Walking Through Binder Designs for a Bacterial Tyrosine Phosphatase Family Protein

The target is a protein-tyrosine phosphatase family protein from Bacteria; the sequence shown may be one domain of it.

Target sequence: MHTPIYWVETGVAGRLGIMARPRAGDWLADEVQGLRDSGVDGLVSLLTPEEEAELGLQGEHQACENAGLRFLSLPIADRGVPPRDAATLGFLRQVRDEVRAGSSIAVHCRMGIGRSSLVAASVLALLGVNPDEALQRLATARGLPVPDTEEQRQWVLHLPL

Starting binder sequence: MSRRERRRRRAEELLARAARLIAWFKARGDVRAVRILEAMLAEYEYTVHDDLFEEVLRRYERRRAQ

Structure prediction before any mutation:
């Protein structure tokens, strides 16, 4: 059994989902293969390097490469927001473009609630979904309230589109 | 103790901790905490991701202790 992916409606050819971090250690290769078998084309990690070390996920990038799964990283502090800068917007637009083109992208943080929902909702907003609706779709898909903080929610609501 | 028995014992302990936390936050009217704890409990019962679920419980145990 691999970590579940909570897929959300995108309105385009590709898929977008959020998830908790994959299991580490002996399970990591199986977790990554499970993502590939589920049709995931790319995995976005929002973990910081400190979290990667703490959680035993320093090998995640290599595990993804070994399985032919693209790995993308946008470190965001737990319960925090990314900066409002061109690099962050460029990253989000890259994910948006891949989903629009038919790729299946999963986004994970520590628990798949806060940071993952912020990023996934931002990608949905860049795809043309109203930001409030994007957050609601993610709460419904995840089965619990998302994101973690009001600051995270406001970051999504004020994303320059 | 076998690996299966250790896993079962850990799961029982985590479930008992979750039940106490849910009851505690229900008594305080913390609807958001209850919704999150119940959803994470449901996910745990399906995935059996012990480390992740215990991390959630520890966060709420710390909030209870404040």

Every structure and every binding outcome described here was computed, and none was measured.

1. The first design made two substitutions in the starting binder, Glu43 to Val and Glu55 to Ala. Glu43, on helix 2, packed against target Pro4, hydrogen-bonded to Tyr6 and formed a salt bridge with Arg142. Glu55, on helix 3, paired with target Arg21 and Arg110 and packed against Met111. Per the model, the two substitutions together probably lowered affinity for the target by a large margin, so the starting design remained the parent. Neither new side chain was placed reliably. A likely reason is that both replacements are uncharged and cannot pair with the target's arginines.

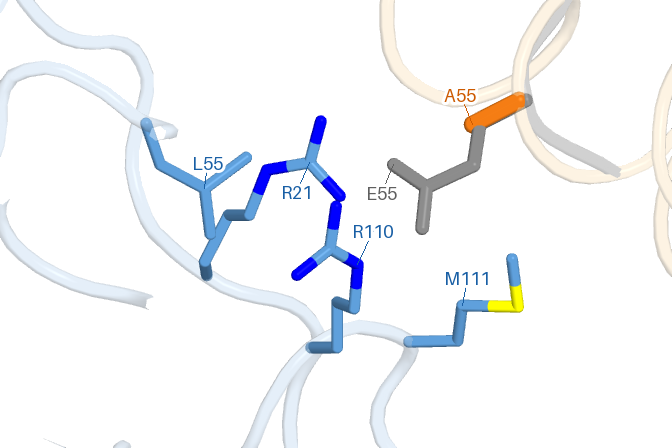
Glu55 to Ala laid onto the earlier design's pose, with the old side chain in gray, the new one in orange and target residues Arg21, Leu55, Arg110 and Met111 in blue. Dashes in these pictures mark polar contacts in a single prediction; the discussion ignores those that don't recur across predictions.

2. The second design changed Arg35 to Lys and Glu55 to Gly. Arg35, on helix 2, packed against target Pro145, and Glu55 held the contacts just described. What was modeled here appeared to impair binding to the target, and the parent stayed as it was. Lys35 still packed against Pro145, but Gly55 was left with only a faint contact to Met111. Glycine has no side chain to carry a charge, so the lost salt bridges probably mattered, though the two substitutions were not tested apart.

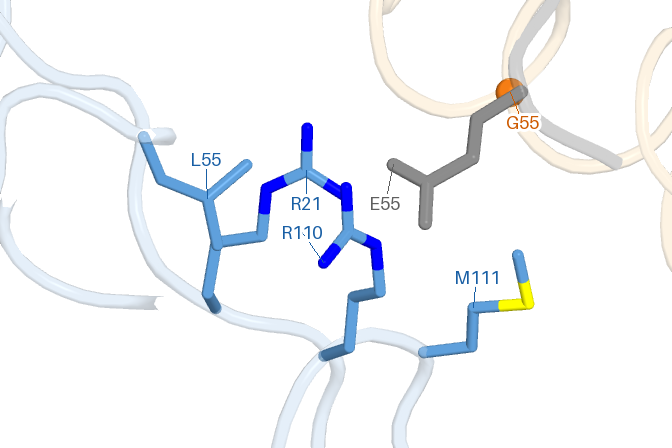
Glu55 to Gly, near target residues Arg21, Leu55, Arg110 and Met111.

3. The third design changed Tyr46 to Trp and Arg59 to Ile. Tyr46, near the end of helix 2, packed against target Met1. Arg59, on helix 3, formed a salt bridge with Asp78 and packed against Met111, despite lying near the like-charged Arg110. Checked in silico, the pair looked like a severe binder downgrade, and the parent was kept. Trp46 moved its packing to Pro4, while Ile59 only grazed Met111. The side chain of binder His49 gained a hydrogen bond to the backbone of Arg21, but Ile36 lost Pro145 and the backbone of Thr47 lost its hydrogen bond to Arg23. Isoleucine cannot pair with Asp78, which may explain part of the loss.

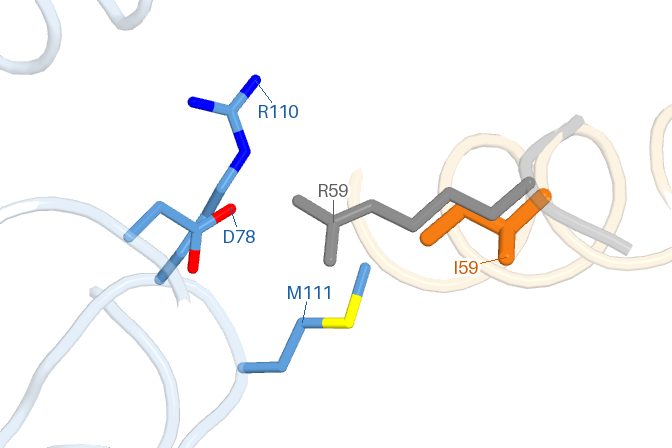
Arg59 to Ile, near target residues Asp78, Arg110 and Met111.

4. The fourth design changed Arg32 to Leu and Tyr46 to Gly. Arg32, on helix 2, packed against target Pro145, and its side chain hydrogen-bonded to the backbone of Pro147; Tyr46 packed against Met1. Per the model, this combination probably lowered affinity for the target, and the parent was unchanged. Leu32 kept Pro145, and Gly46 stayed only loosely near Met1. Binder Arg7 now packed against target Trp27 and His49 gained its bond to the Arg21 backbone, but Ile36, Met40 and the Thr47 backbone each lost a contact. Leucine's side chain cannot hydrogen-bond, a plausible cost at position 32.

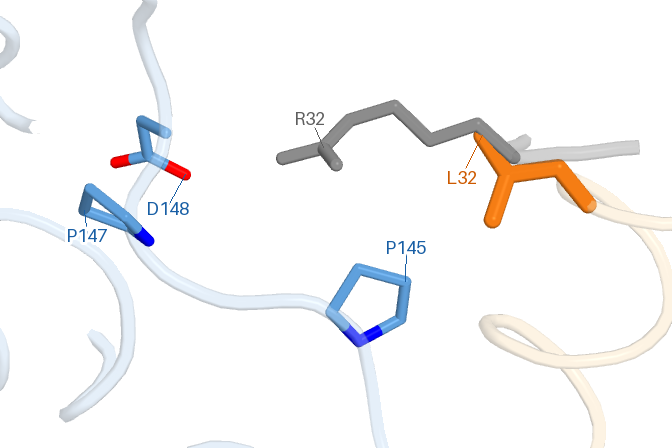
Arg32 to Leu, near target residues Pro145, Pro147 and Asp148.

5. The fifth design changed Ile36 to Leu, Asp51 to Glu and Leu52 to Phe. Ile36, on helix 2, packed against target Pro145. On helix 3, Asp51 lay loosely near Arg21, and Leu52 loosely near Ala20, Arg21 and Arg110. What was modeled here appeared to impair binding to the target severely, so the parent held. None of the three new side chains had a trustworthy position. Asp51 to Glu preserves the negative charge, so charge does not explain the result; the larger ring at position 52 may have been hard to fit.

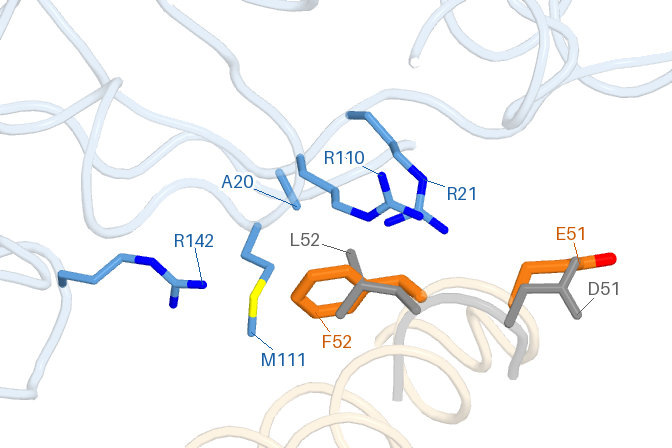
Leu52 to Phe and Asp51 to Glu, near target residues Ala20, Arg21, Arg110, Met111 and Arg142.

6. The sixth design changed Glu43 to Tyr, Glu55 to Arg and Arg59 to Gln. In the parent, Glu43 paired with target Arg142, Glu55 with Arg21 and Arg110, and Arg59 with Asp78. Checked in silico, the trio looked like a drastic binder downgrade, and the parent stood. The model could not settle any of the three new side chains. All three charge pairings were removed, and Arg55 would place positive charge near two target arginines, a likely source of repulsion.

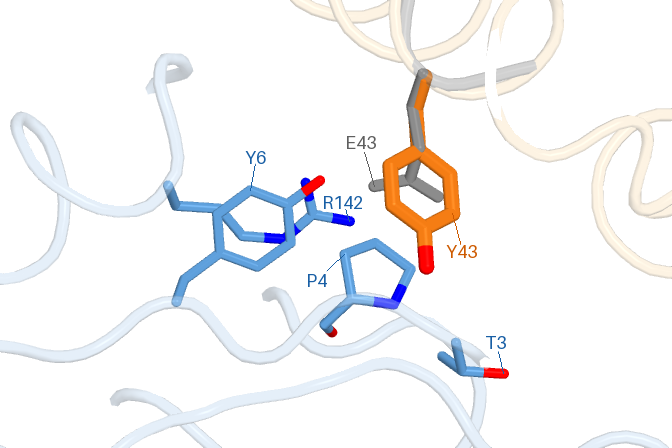
Glu43 to Tyr laid onto the earlier design's pose, near target residues Thr3, Pro4, Tyr6 and Arg142.

7. The seventh design changed Glu43 to Met, Tyr46 to Phe and Arg59 to Tyr. The old residues touched target Pro4, Tyr6 and Arg142; Met1; and Asp78 and Met111, respectively. Per the model, these substitutions probably lowered affinity for the target greatly, and the parent was retained. Met43 still packed against Pro4, Phe46 made only slight contact with Met1, and Tyr59 had no lasting partner. His49 gained its bond to the Arg21 backbone, while Arg32 lost its hydrogen bond and Arg35 and Ile36 lost their packing on Pro145. Met43 kept the greasy contact but not the charge, suggesting that packing on Pro4 was not enough.

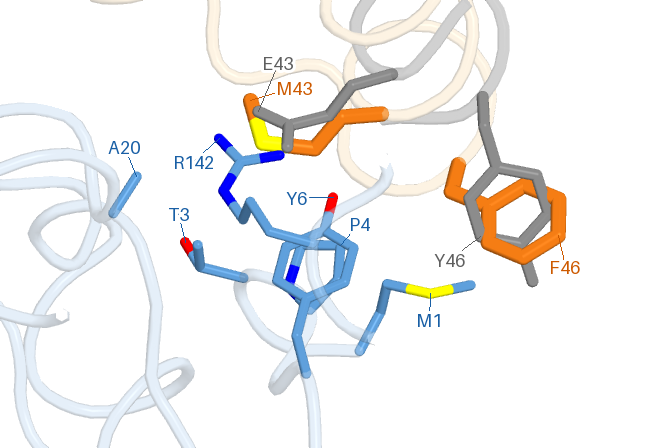
Glu43 to Met and Tyr46 to Phe, near target residues Met1, Thr3, Pro4, Tyr6, Ala20 and Arg142.

8. The eighth design changed three helix 3 residues: Glu55 to Lys, Val56 to Ser and Arg59 to Trp. Glu55 paired with target Arg21 and Arg110, Val56 packed against Met111, and Arg59 paired with Asp78. What was modeled here appeared to impair binding to the target badly, leaving the parent in place. No new side chain could be located with confidence. Lys55 puts like charge near two arginines, which probably contributed.

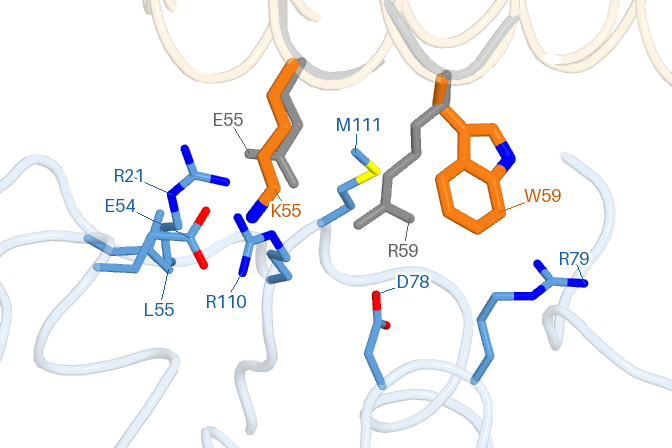
Arg59 to Trp and Glu55 to Lys laid onto the earlier design's pose, near target residues Arg21, Glu54, Leu55, Asp78, Arg79, Arg110 and Met111.

9. The ninth design changed three helix 2 residues: Ile36 to Val, Ala39 to Val and Tyr46 to Gly. Ile36 packed against target Pro145, Ala39 against Leu144 and Tyr46 against Met1. Checked in silico, the trio looked like a binder upgrade, and all three substitutions were carried forward in a new parent. Val36 and Val39 both packed against Leu144, while Gly46 was only marginally in touch with Met1. Thr47 gained packing on Thr3, and the His49 side chain bonded to the Arg21 backbone. Against that, Arg32 lost its hydrogen bond, and Arg35 and Met40 lost packing. Two valines on one leucine is a sensible nonpolar match, but the mixed contacts do not show which substitution helped.

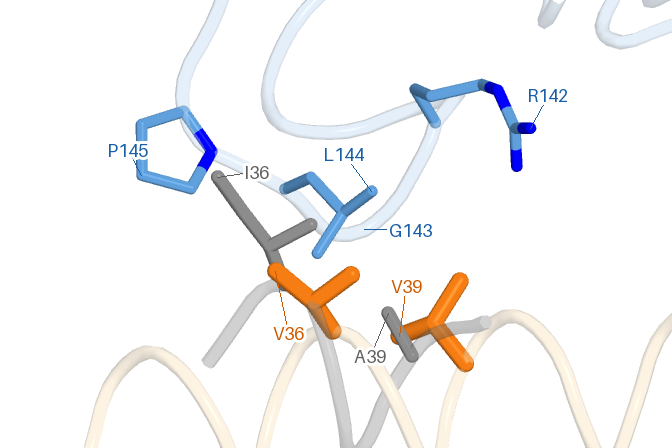
Ala39 to Val and Ile36 to Val, near target residues Arg142, Gly143, Leu144 and Pro145.

10. The tenth design changed Arg7 to Met, Glu43 to Leu and Gly46 to His. Arg7, on helix 1, lay loosely near target Trp27; Glu43 held Pro4, Tyr6 and Arg142; Gly46 sat close to Met1. Per the model, the set probably lowered affinity for the target by a wide margin, and the parent from design 9 stayed. The new side chains had no dependable placement. Leucine cannot replace glutamate's charge opposite Arg142, a likely part of the problem.

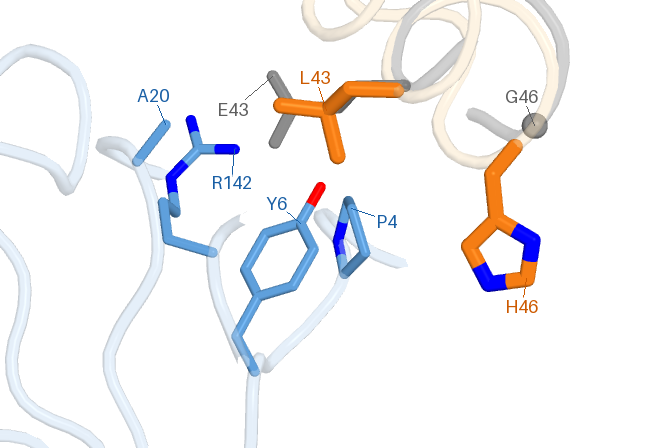
Glu43 to Leu and Gly46 to His laid onto the earlier design's pose, near target residues Pro4, Tyr6, Ala20 and Arg142.

11. The eleventh design changed Arg35 to Thr, Val48 to Thr and Val56 to Gln. In this parent, the Arg35 side chain hydrogen-bonded to the backbone of target Gly143; Val48, in the loop after helix 2, lay near Arg23; Val56 packed against Met111. What was modeled here appeared to impair binding to the target heavily, so the parent persisted. Thr35 found no stable contact, whereas Thr48 remained near Arg23 and Gln56 still packed against Met111. Thr47 lost both Thr3 and its backbone bond to Arg23, and Leu52 lost Arg21. Threonine is much shorter than arginine, so it may simply not reach.

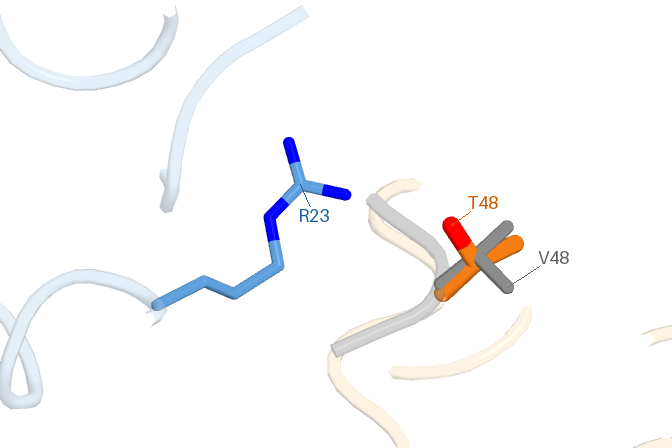
Val48 to Thr, near target residue Arg23.

12. The twelfth design changed Arg7 to Trp, Val39 to Ile and Glu55 to Lys. Arg7 lay near target Trp27, Val39 packed against Leu144, and Glu55 paired with Arg21 and Arg110 while packing on Arg110 and Met111. Checked in silico, the trio looked like a major binder downgrade, and the parent was not replaced. The modelled positions of all three were unreliable. As before, lysine's positive charge is a poor match for two arginines.

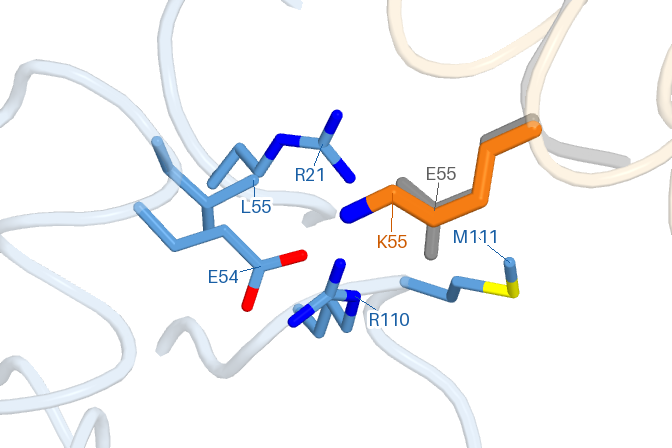
Glu55 to Lys laid onto the earlier design's pose, near target residues Arg21, Glu54, Leu55, Arg110 and Met111.

13. The thirteenth design changed Asp51 to Tyr and Val56 to Tyr, both on helix 3. Asp51 lay loosely near target Arg21, and Val56 packed against Met111. Per the model, the pair probably lowered affinity for the target strongly, and the parent remained. Neither tyrosine settled into a believable position. Both are much larger than the residues they replaced, so crowding is a reasonable guess.

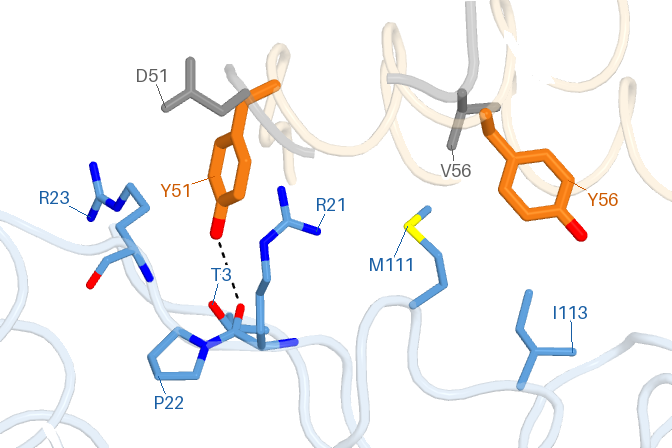
Asp51 to Tyr and Val56 to Tyr, near target residues Thr3, Arg21, Pro22, Arg23, Met111 and Ile113.

14. The fourteenth design changed Arg8 to Glu, Leu41 to Arg and His49 to Asn. Arg8, on helix 1, and Leu41, on helix 2, had no steady target contact. The side chain of His49, in the loop, hydrogen-bonded to the backbone of target Arg21 and packed against Arg23. What was modeled here appeared to enhance binding to the target, and all three substitutions joined the parent. Glu8 and Arg41 still touched nothing steadily, and Asn49 kept only Arg23. Elsewhere, the Arg32 side chain bonded to the backbone of Pro145 and Arg59 paired with Asp78, while Thr47, Leu52 and Glu55 each lost some packing. The direct contacts of the changed residues do not explain the gain.

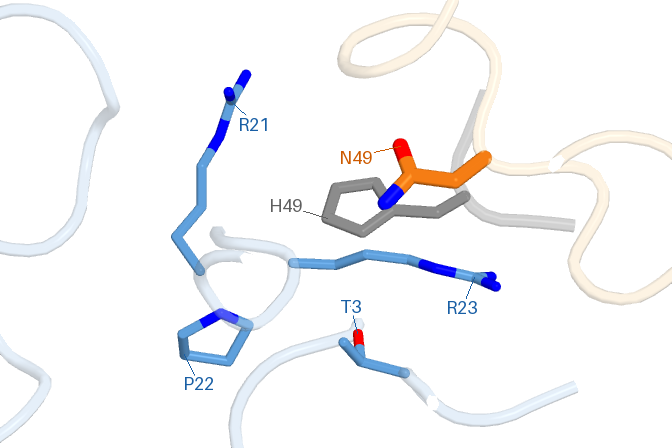
His49 to Asn, near target residues Thr3, Arg21, Pro22 and Arg23.

15. The fifteenth design changed Arg32 to Tyr and Glu43 to Leu. The Arg32 side chain hydrogen-bonded to the backbone of target Pro145, and Glu43 held Pro4, Tyr6 and Arg142. Checked in silico, the pair looked like a steep binder downgrade, and the parent from design 14 was kept. Neither replacement was positioned convincingly. Both remove a charge, and Leu43 also loses any means of pairing with Arg142.

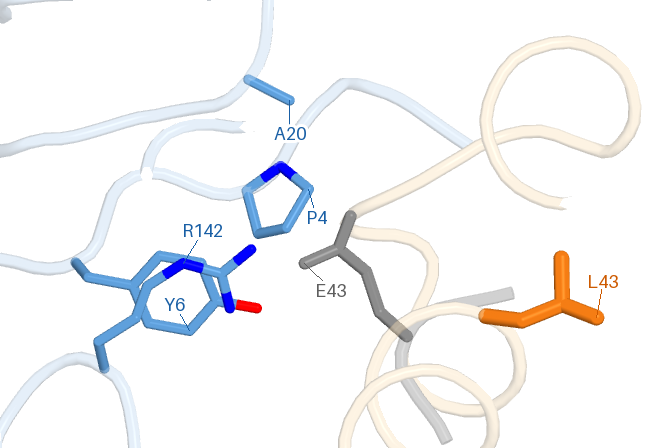
Glu43 to Leu laid onto the earlier design's pose, near target residues Pro4, Tyr6, Ala20 and Arg142.

16. The sixteenth design changed Thr47 to Ser, Leu52 to Asn and Glu55 to Lys. Thr47 packed against target Pro4 and bonded through its backbone to Arg23; Leu52 packed against Ala20 and Met111; Glu55 paired with Arg21 and Arg110. Per the model, the trio probably lowered affinity for the target markedly, and the parent did not change. All three new side chains were left without a credible pose. Polar Asn52 suits a nonpolar patch poorly, and Lys55 again sets like charges together; either could have contributed.

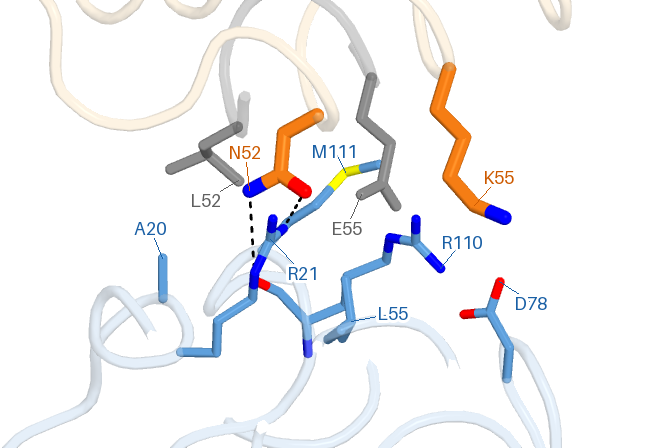
Glu55 to Lys and Leu52 to Asn, near target residues Ala20, Arg21, Leu55, Asp78, Arg110 and Met111.

17. The seventeenth design changed Arg35 to Gln and Glu55 to Asp. The Arg35 side chain hydrogen-bonded to the backbone of target Gly143 and packed against Leu144; Glu55 paired with Arg21 and Arg110 and packed against Met111. What was modeled here appeared to enhance binding to the target, and both substitutions entered the parent. Gln35 packed against Leu144 and Pro145. Asp55 kept both salt bridges and packed against Arg21. Met40 gained Met111 as Leu52 lost it. Aspartate retains the negative charge, which fits its place between two arginines, but the gain cannot be assigned to either substitution.

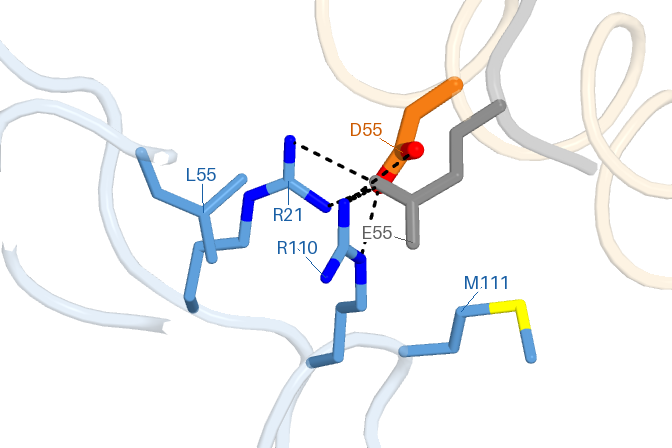
Glu55 to Asp, near target residues Arg21, Leu55, Arg110 and Met111.

18. The eighteenth design changed Glu43 to Gln and Asp55 to Trp. Glu43 held target Pro4, Tyr6 and Arg142, and Asp55 paired with Arg21 and Arg110. Checked in silico, the pair looked like a binder downgrade, and the parent was left intact. Gln43 still packed against Pro4 and hydrogen-bonded to Tyr6 and Arg142, while Trp55 packed against Arg110 and Met111. Arg32 gained Leu144, but Leu52 lost Ala20, the Thr47 backbone lost Arg23, and Arg59 now lay near Arg79 rather than Arg110. Both substitutions gave up a negative charge facing arginine, the likeliest weakness.

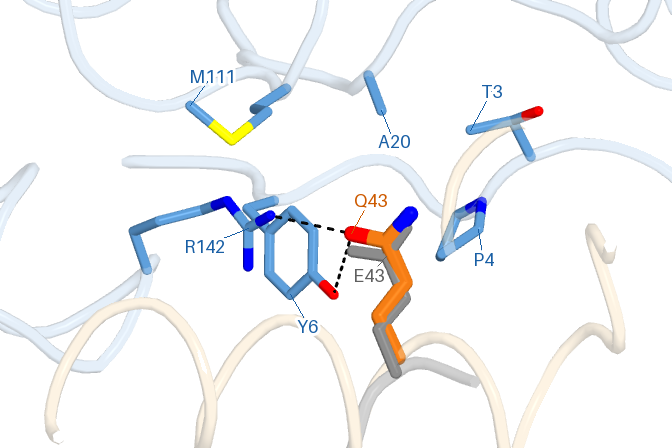
Glu43 to Gln, near target residues Thr3, Pro4, Tyr6, Ala20, Met111 and Arg142.

The overall best was therefore design 17, predicted to bind far better than the starting design. It carries Glu8, Gln35, Val36, Val39, Arg41, Gly46, Asn49 and Asp55.

Final binder sequence: MSRRERRERRAEELLARAARLIAWFKARGDVRAVQVLEVMRAEYEGTVNDDLFEDVLRRYERRRAQ

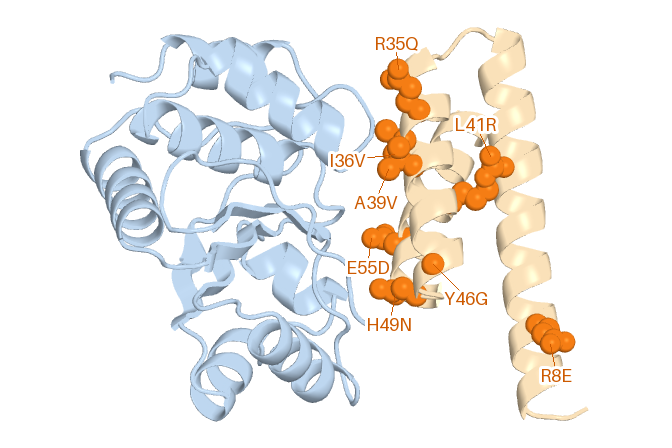
The whole final complex, with the target in pale blue, the binder in pale orange and the side chains that differ from the start as orange spheres.

What this target wants, as far as the predictions go, is a binder that answers its charges and covers its small nonpolar patches. They favor glutamate at position 43, facing Arg142, Tyr6 and Pro4; every replacement tried there came with a loss, even glutamine, which kept similar contacts. They favor a negative side chain at 55, between Arg21 and Arg110, with aspartate or glutamate acceptable and neutral or positive residues best avoided. Arginine at 59, facing Asp78, and at 32, near the 145 to 148 loop, also looks worth keeping. Valines at 36 and 39 suit the area around Leu144, and valine at 56 suits Met111; leucine at 36 and isoleucine at 39 appeared only in losing sets. Leucine at 52 is best left alone, since neither a larger ring nor a polar side chain fared well there. Position 35 accepted glutamine but not threonine, and position 46 accepted glycine in one set but not another. Because substitutions were always made together, these remain leanings about each position rather than proofs.